# Reading a nanobody interface, swap by swap

The surface this nanobody covers at the outset lies on an anti-sigma factor antagonist from Saccharomonospora. It is a largely nonpolar patch of helix and neighboring loop, with exposed backbone groups and charged residues at its rim.

Target sequence: MPELSHSDIPLHTQALDVRTQRRGQTVIVKVHGEIDLSTGGGLERELRQALAATQPPHPLVADLSEVSFIGSSGLAVLLEVSRIAEEKGTQLRVVSARRAVRRPVEAAGLQGALRLHPTLESALTDTV

Starting nanobody: EVQLVESGGGLVQAGGSLRLSCVASGINISRNFFAWYRQPPGNERDWVATIGPRYRNIADSVKGRFTVSRDNAKNTLYLQMNSLEPEDTATYYCWDIYDDIWGQGTLVTVSS

The two are predicted to dock like this:
């Protein structure tokens, strides 16, 4: 759909770009876009696949530094994947410094359930 | 528009139980995150519990005594409060985290 001056109107669906990479023994899932009801299921599938490829005790890192919005479905996905990671003897680490991601976590008292890091480097160097 | 209405507060003796309800309209509670907060007289609001899709958590100060649940058919959240103590005296609020909508609150008074 053309922007602004042309025929189509992008009133709903947002694309989510998910790319998985490794840095050493750590699997990193980089996410770009918005995480909402329409994209949350795909994100969950990608994170579960990445977690299966993660060798405990090495963490899974979800790099959300390019995520502009995370809705309730996305937060639920992160919490579920975090729970599964702990059952496997590892952890999910989440990278974002954006208020749009940090604020719901802090306001909901979820800081203990989600390991938020402001930068990818801090997530990679965390020993806990 | 989202509206939240709490009920179930009242006067109860220490050791007693109460169940608070929060009826939601304009939002599907099964797909969204909500919190219970309480405000003791003369104090700030304190987080009590969070419930969301496949997620529940309770503040350490009330863990083992309080539980949070929902009834999707009634679009209603619950806070079950057992073994109540005078320090649990507060106005209890439910909060729609993402829409930043609070209910009007329901007063719980626990007498010794």
């Amino acid at each position: 759909m053309p922007e602004l001056s042309h025929s189509d109107i992008p009133l709903h669906t947002q694309a989510l770009d998910v790319r998985t990479q490794r840095r050493g023994q750590t699997v990193i899932v980089k996410v770009h876009g918005e995480i909402d009801l329409s994209t949350g299921g795909g994100l969950e599938r990608e994170l579960r696949q990445a977690l299966a490829a993660t060798q405990p005790p090495h963490p899974l890192v979800a790099d959300l530094s390019e995520v502009s919005f995370i809705g309730s479905s996305g937060l639920a996905v992160l919490l579920e994947v975090s729970r599964i990671a702990e059952e496997k003897g590892t952890q999910l680490r989440v990278v974002s410094a954006r208020r749009a991601v940090r604020r719901p976590v802090e306001a909901a008292g979820l800081q203990g359930a989600l390991r938020l890091h402001p930068t990818l480097e801090s997530a990679l160097t965390d020993t806990v | 528009e989202v509206q939240l209405v709490e009920s179930g507060g009242g006067l109860v003796q220490a050791g007693g139980s109460l169940r608070l309800s929060c009826v939601a309209s304009g939002i599907n509670i099964s797909r969204n995150f909500f919190a219970w907060y309480r405000q003791p007289p003369g104090n700030e609001r304190d987080w009590v519990a969070t419930i969301g899709p496949r997620y529940r958590n309770i503040a350490d100060s009330v863990k083992g005594r309080f539980t949070v649940s929902r009834d999707n058919a009634k679009n209603t959240l619950y806070l079950q409060m057992n073994s109540l103590e005078p320090e649990d005296t507060a106005t209890y609020y439910c909060w729609d985290i993402y829409d930043d909508i609070w209910g009007q609150g329901t007063l719980v008074t626990v007498s010794s």

Every structure and binding effect here is computed, not measured. Residues are numbered sequentially along each chain, without an antibody numbering scheme. Swaps are always in the binder, and each variant is built on and compared with the current lead, initially the starting nanobody.

## The CDR loops and the Ser72 helix

Q: Binder Phe33 lies against target Ser72, Leu75, Ala76 and Leu79, Pro53 against Ala76, and Tyr55 against Leu79, Leu110 and Ala113. Binder Tyr98 bonds to the target's Ile70 backbone and covers nearby residues. What follows from Phe33 to Met, Pro53 to Leu, Tyr55 to Lys and Tyr98 to Thr together?

A: The variant ranks far worse and is dropped. No reliable pose emerges. Removing three aromatic rings probably strips away much of the packing, but no single swap can be blamed.

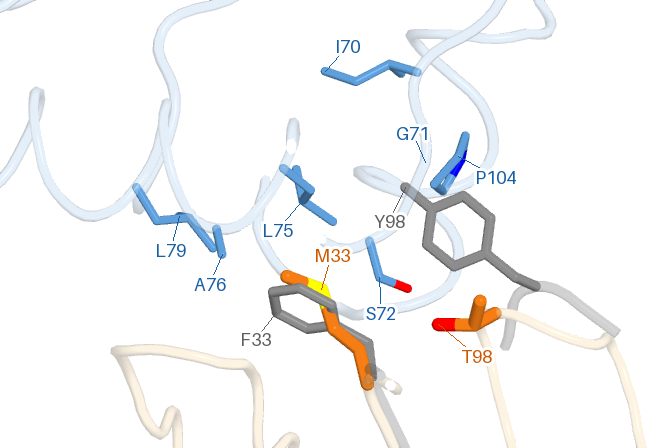
Tyr98 to Thr and Phe33 to Met, overlaid on the earlier pose near target Ile70, Ser72, Leu75 and Leu79, with old side chains gray, new ones orange and target residues blue. Dashes in these pictures mark polar contacts in a single prediction; the discussion ignores those that don't recur across predictions.

Q: Binder Thr50 hydrogen-bonds to the backbone of target Ala108. What if Thr50 to Tyr accompanies Phe33 to Glu on the nonpolar helix face?

A: Predicted binding is far weaker, and the lead stands. The complex cannot be modelled with confidence. A carboxylate among leucines and a bulky ring replacing a small hydrogen-bonding group are both plausible causes.

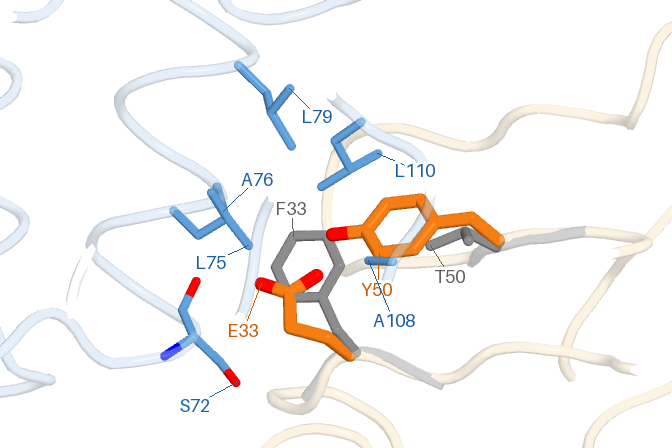
Phe33 to Glu and Thr50 to Tyr, overlaid on the earlier pose near target Leu75, Leu79 and Ala108.

Q: Binder Asn32 hydrogen-bonds to target Ser72. How does Asn32 to Thr fare?

A: It ranks about the same and is not kept. Threonine preserves the bond, and the backbone of binder Arg31 adds another to Ser72. Either small polar residue seems adequate.

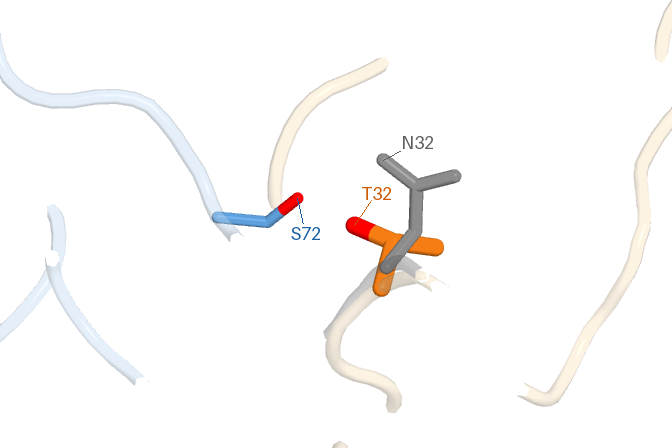
Asn32 to Thr beside target Ser72.

Q: Binder Arg31 only grazes target Leu37 and Ser72. What does Arg31 to Leu do?

A: Predicted affinity rises, making this the current lead. Leucine merely brushes Ser72, so the contacts do not explain the gain.

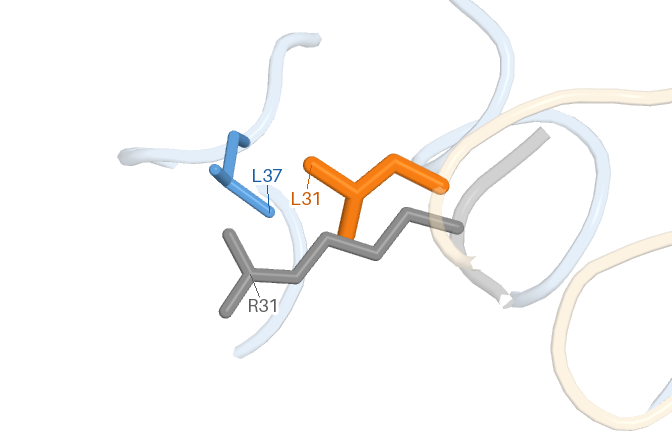
Arg31 to Leu near target Leu37.

## Around Ala107 and Ala108

Q: Binder Thr50 bonds to the target's Ala108 backbone and also touches Leu110. What comes of Thr50 to Ile?

A: This is a far poorer predicted binder, and Thr50 stays. No dependable pose is found. Like tyrosine earlier, isoleucine is larger than threonine, and it has no hydroxyl, so crowding or the lost bond may be responsible.

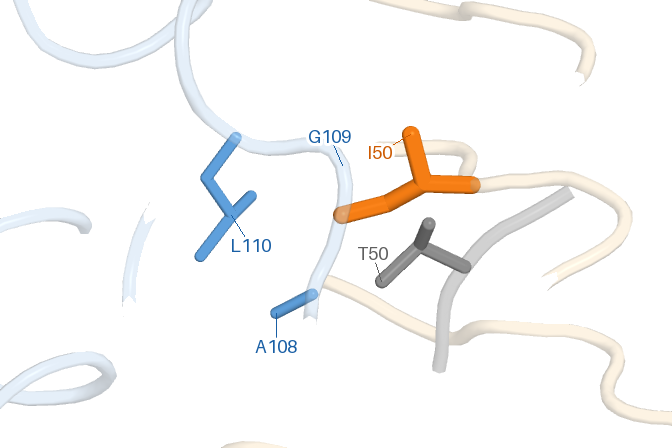
Thr50 to Ile beside target Ala108, Gly109 and Leu110.

Q: Binder Trp95, in CDR3, rests on target Ala107. What about Trp95 to Leu?

A: The variant ranks better and becomes the current lead. Leu95 has no lasting target contact, while binder Thr50 moves its packing from target Leu110 to Ala108. The smaller side chain may let this pose settle differently.

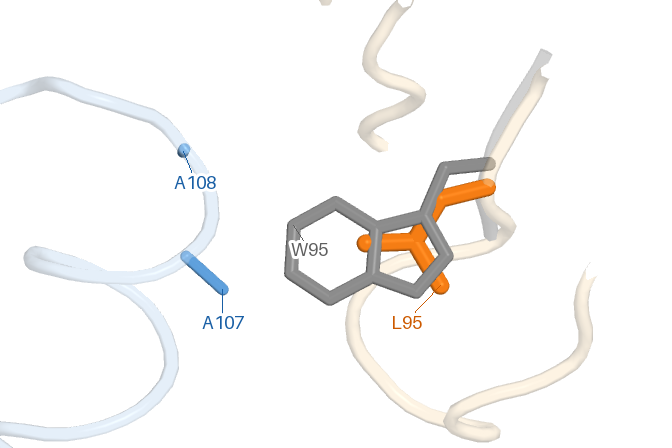
Trp95 to Leu near target Ala107 and Ala108.

## The edges of CDR2 and CDR3

Q: Binder Arg54 forms a salt bridge with target Glu44 and touches Glu80, but sits near the like-charged Arg48. What is the effect of Arg54 to Tyr?

A: The swap is expected to reduce affinity and is discarded. Tyrosine finds no steady partner, and binder Pro53 leaves target Ala76, although binder Asp100 gains a salt bridge with target Arg103. The combined loss of CDR2 contacts may outweigh that gain.

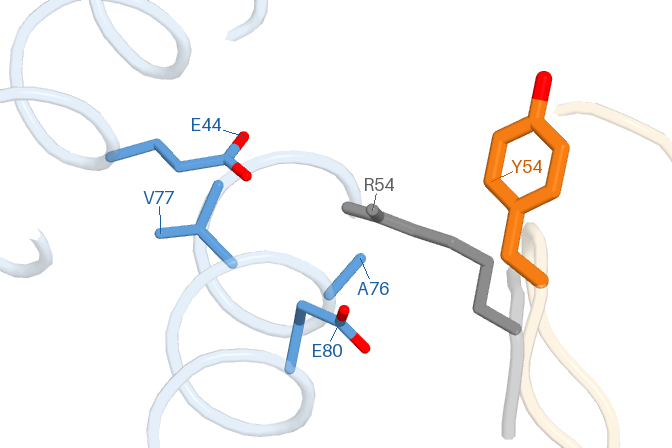
Arg54 to Tyr near target Glu44, Ala76 and Glu80.

Q: Binder Asn57 skims target Gly109. Binder Tyr98 bonds to the target's Ile70 and Gly71 backbones and also covers Ser72, Leu75 and Pro104. How do Asn57 to Lys and Tyr98 to Gln perform together?

A: Predicted binding is stronger, and both enter the lead. Lys57 makes no steady contact, while Gln98 lies against target Phe69 and Gly71 and bonds to the Ser72 backbone. Binder Asn32 and Phe33 also engage Ser72 more closely, though Arg54 loses its salt bridge. A better fit around Ser72 may be the reason, but neither swap is isolated.

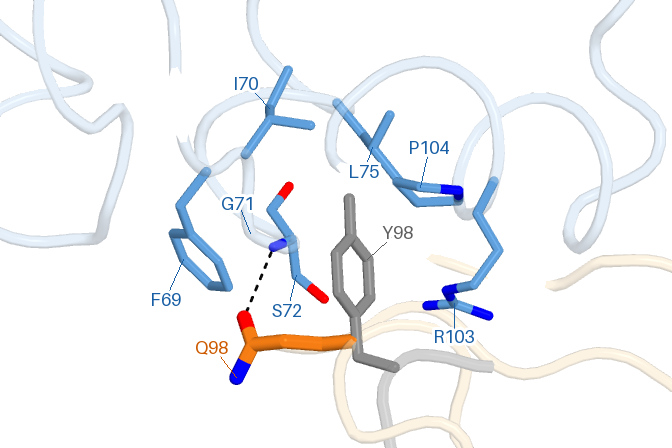
Tyr98 to Gln among target Phe69, Gly71 and Ser72.

## From Ser72 to Leu110

Q: Binder Asn32 and Gln98 both hydrogen-bond to target Ser72. What happens with Asn32 to Arg plus Gln98 to Lys?

A: Predicted affinity falls, so neither is kept. The pose shifts: Arg32 has no stable contact, Lys98 meets target Ala76, and binder Phe33 trades target Ser72 and Leu75 for Leu110 and Ala113. Losing the bonds to Ser72 is a likely cost.

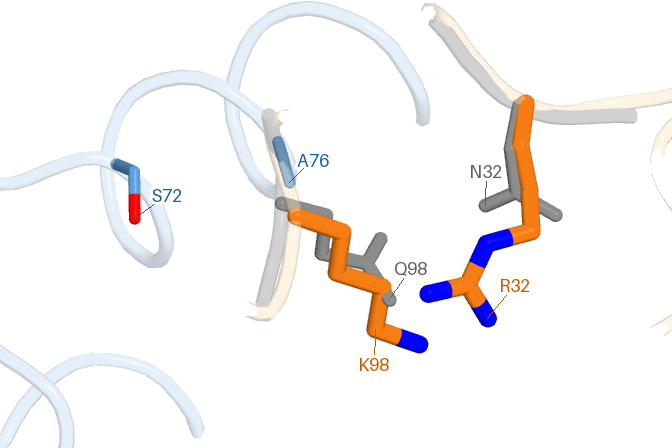
Gln98 to Lys and Asn32 to Arg near target Ser72 and Ala76, with the old binder overlaid on the new pose.

Q: And Gln98 to Lys alone, replacing the side chain that meets target Phe69, Gly71 and Ser72?

A: It ranks far worse, leaving the lead unchanged. The binder again slides, with Lys98 on target Ala76, and binder Asn32 and Phe33 lose their bonds to Ser72. A new salt bridge from binder Arg54 to target Glu86 apparently cannot compensate.

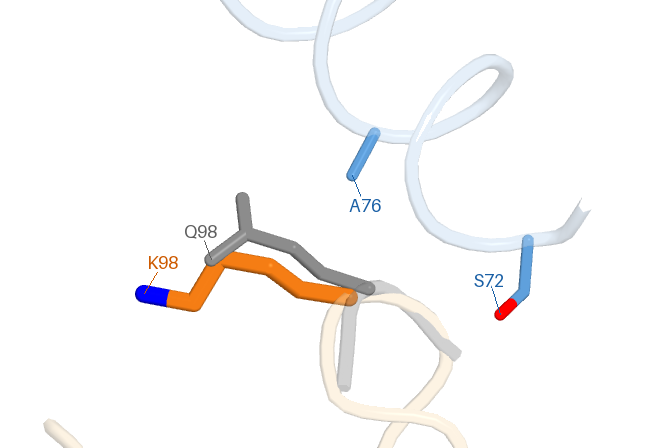
Gln98 to Lys near target Ser72 and Ala76, with the old binder overlaid on the new pose.

Q: Binder Phe33 covers target Ser72, Leu75, Ala76 and Leu79, and its backbone bonds to Ser72. What does Phe33 to Tyr bring?

A: The result is a poorer predicted binder, which is set aside. In a shifted pose, Tyr33 lies on target Leu79, Leu110 and Ala113, and binder Asn32 lets go of Ser72. The added hydroxyl may fit badly at the ring's original site.

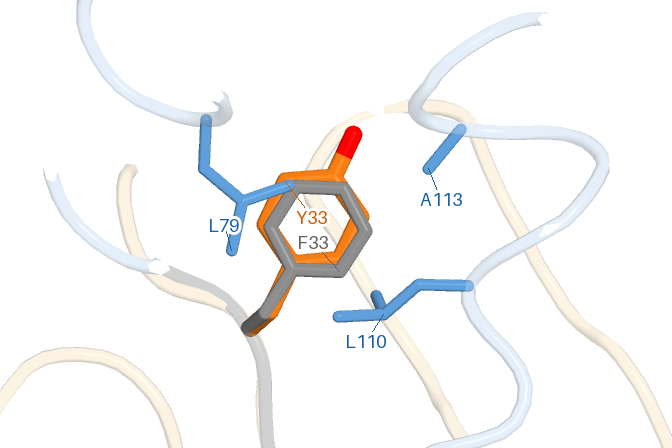
Phe33 to Tyr near target Leu79, Leu110 and Ala113, with the old binder overlaid on the new pose.

Q: Binder Asn32, Phe33 and Gln98 all bond to target Ser72, while Lys57 has no steady partner. How does the combination of Asn32 to Leu, Phe33 to Tyr, Lys57 to Asn and Gln98 to Lys rank?

A: It ranks better, and all four swaps join the current lead. The pose shifts, placing Tyr33 on target Leu79, Leu110 and Ala113, and Lys98 on Ala76. Leu32 has no lasting contact, but Asn57 bonds to target Gln111 and the Gly109 backbone. Binder Tyr55 also bonds to Gly109, and Leu31 reaches target Arg83.

Tyr33 and Lys98 each hurt alone, so the benefit seems to depend on the combination, perhaps because the new loop bonds support the shifted pose.

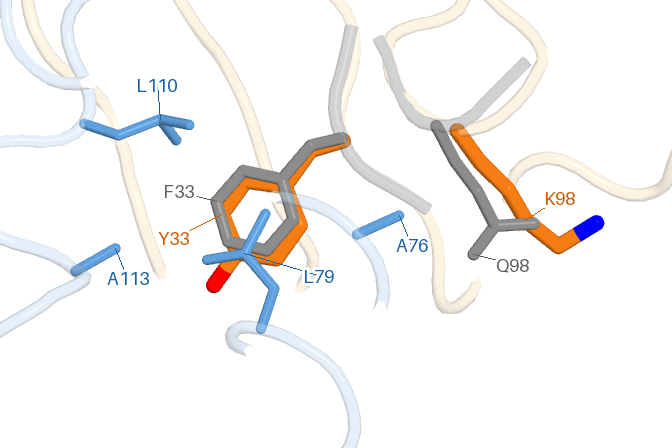
Phe33 to Tyr and Gln98 to Lys near target Ala76, Leu79, Leu110 and Ala113, with the old binder overlaid on the new pose.

## The Ala108 to Ala113 stretch and the rim

Q: Binder Leu95 makes no steady target contact. What does Leu95 to Trp do?

A: It is expected to enhance affinity and is carried forward. Tryptophan rests on target Ala108, while binder Trp47 leaves that residue and Asp100 leaves target Ser72. The large ring probably fills space in the shifted pose, although leucine was favored in the earlier one.

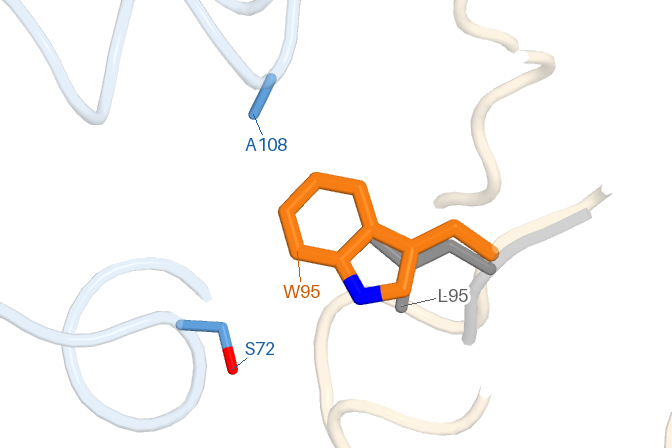
Leu95 to Trp near target Ser72 and Ala108.

Q: Binder Arg54 now pairs with target Glu86, and Arg56 has no regular partner. What results from Arg54 to Gly with Arg56 to Thr?

A: Predicted affinity is essentially unchanged, and the lead stays. Neither new residue holds a contact, and binder Tyr55 loses its packing on target Gly109. The salt bridge seems to contribute little, perhaps because water competes for it.

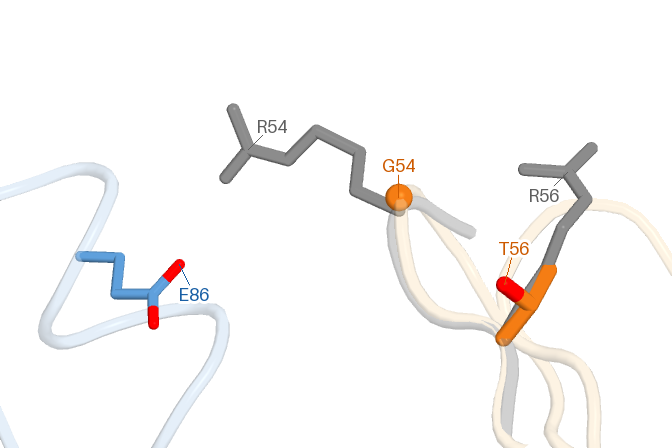
Arg54 to Gly and Arg56 to Thr near target Glu86.

Q: Binder Tyr55 bonds to the target's Gly109 and Gly112 backbones and lies along Leu110 and Ala113. How does Tyr55 to Gln compare?

A: Predicted binding is weaker, so tyrosine remains. Glutamine touches only target Ala113, and new contacts from binder Trp47, Trp95 and Ile97 do not make up the difference. Tyrosine likely suits this loop by offering both a flat surface and hydrogen bonding.

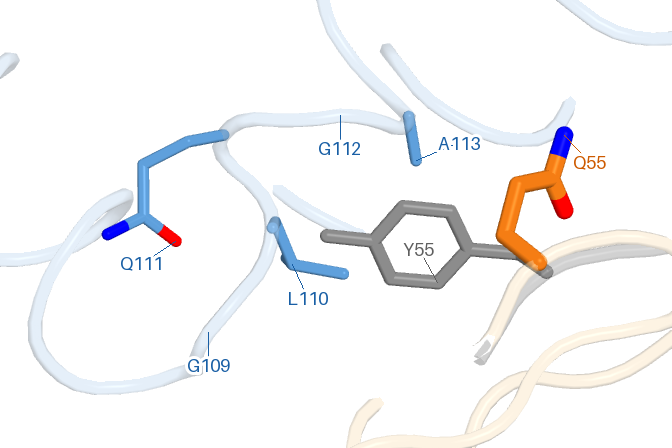
Tyr55 to Gln along target Gly109 to Ala113.

Q: What about Arg54 to Lys, which keeps a positive charge at the position paired with target Glu86?

A: The ranking holds level, and the swap is not adopted. Lysine forms no steady bridge, while binder Trp95 picks up target Ser72. Again the bridge looks dispensable.

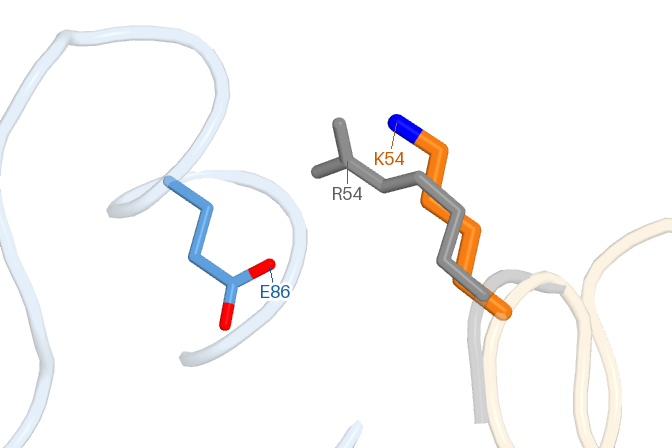
Arg54 to Lys near target Glu86.

Q: Binder Tyr33 covers target Leu79, Leu110 and Ala113, Arg54 pairs with Glu86, and Tyr55 and Asn57 bond to the Gly109 loop. What follows from Tyr33 to Leu, Arg54 to Tyr, Tyr55 to Leu and Asn57 to His?

A: Predicted affinity falls sharply, and the variant is dropped. No trustworthy pose remains. Losing two rings and the loop's bonding partners at once is a plausible cause, though individual effects cannot be separated.

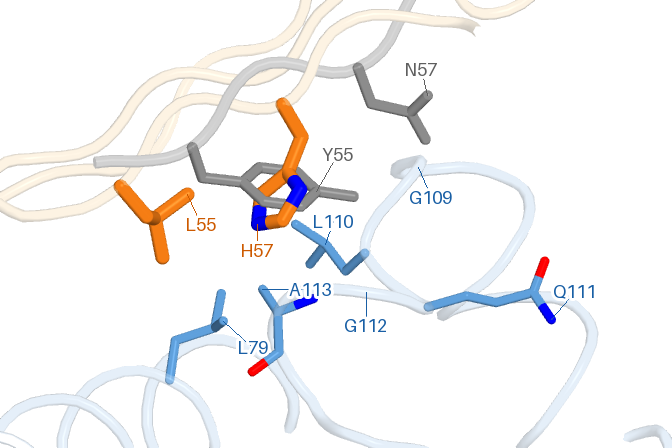
Tyr55 to Leu and Asn57 to His near target Leu79 and Gly109 to Ala113.

## What this target wants

The best design overall is the lead produced by Leu95 to Trp: EVQLVESGGGLVQAGGSLRLSCVASGINISLLYFAWYRQPPGNERDWVATIGPRYRNIADSVKGRFTVSRDNAKNTLYLQMNSLEPEDTATYYCWDIKDDIWGQGTLVTVSS

It ranks far better than the start and has a confidently modelled interface. Its net swaps are Arg31 to Leu, Asn32 to Leu, Phe33 to Tyr and Tyr98 to Lys.

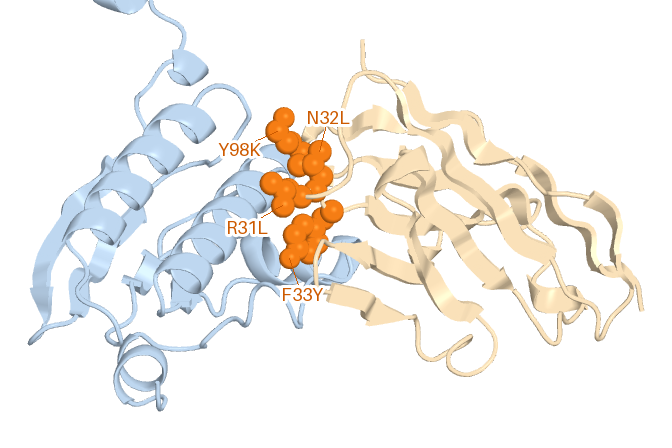
The whole final complex, with the target pale blue, the binder pale orange and side chains that differ from the start as orange spheres.

The predictions favor aromatic cover for the target's nonpolar patch: binder Tyr33 over Leu79, Leu110 and Ala113, Tyr55 along the loop, and Trp95 on Ala108. They also favor hydrogen bonds to exposed target backbone, from binder Tyr37 to Ala107, a small Thr50 to Ala108, Tyr55 to Gly109 and Gly112, and Asn57 to Gly109. At the edge, binder Leu31 meets target Arg83 and Lys98 meets Ala76, while the charge at binder position 54 appears optional in this pose.

The predictions argue against larger residues at binder position 50 and against giving up the rings at 33 and 55. Tyr33 and Lys98 are favored only as part of the combination with Leu32 and Asn57, so avoid introducing either alone and judge each side chain in the pose it will occupy.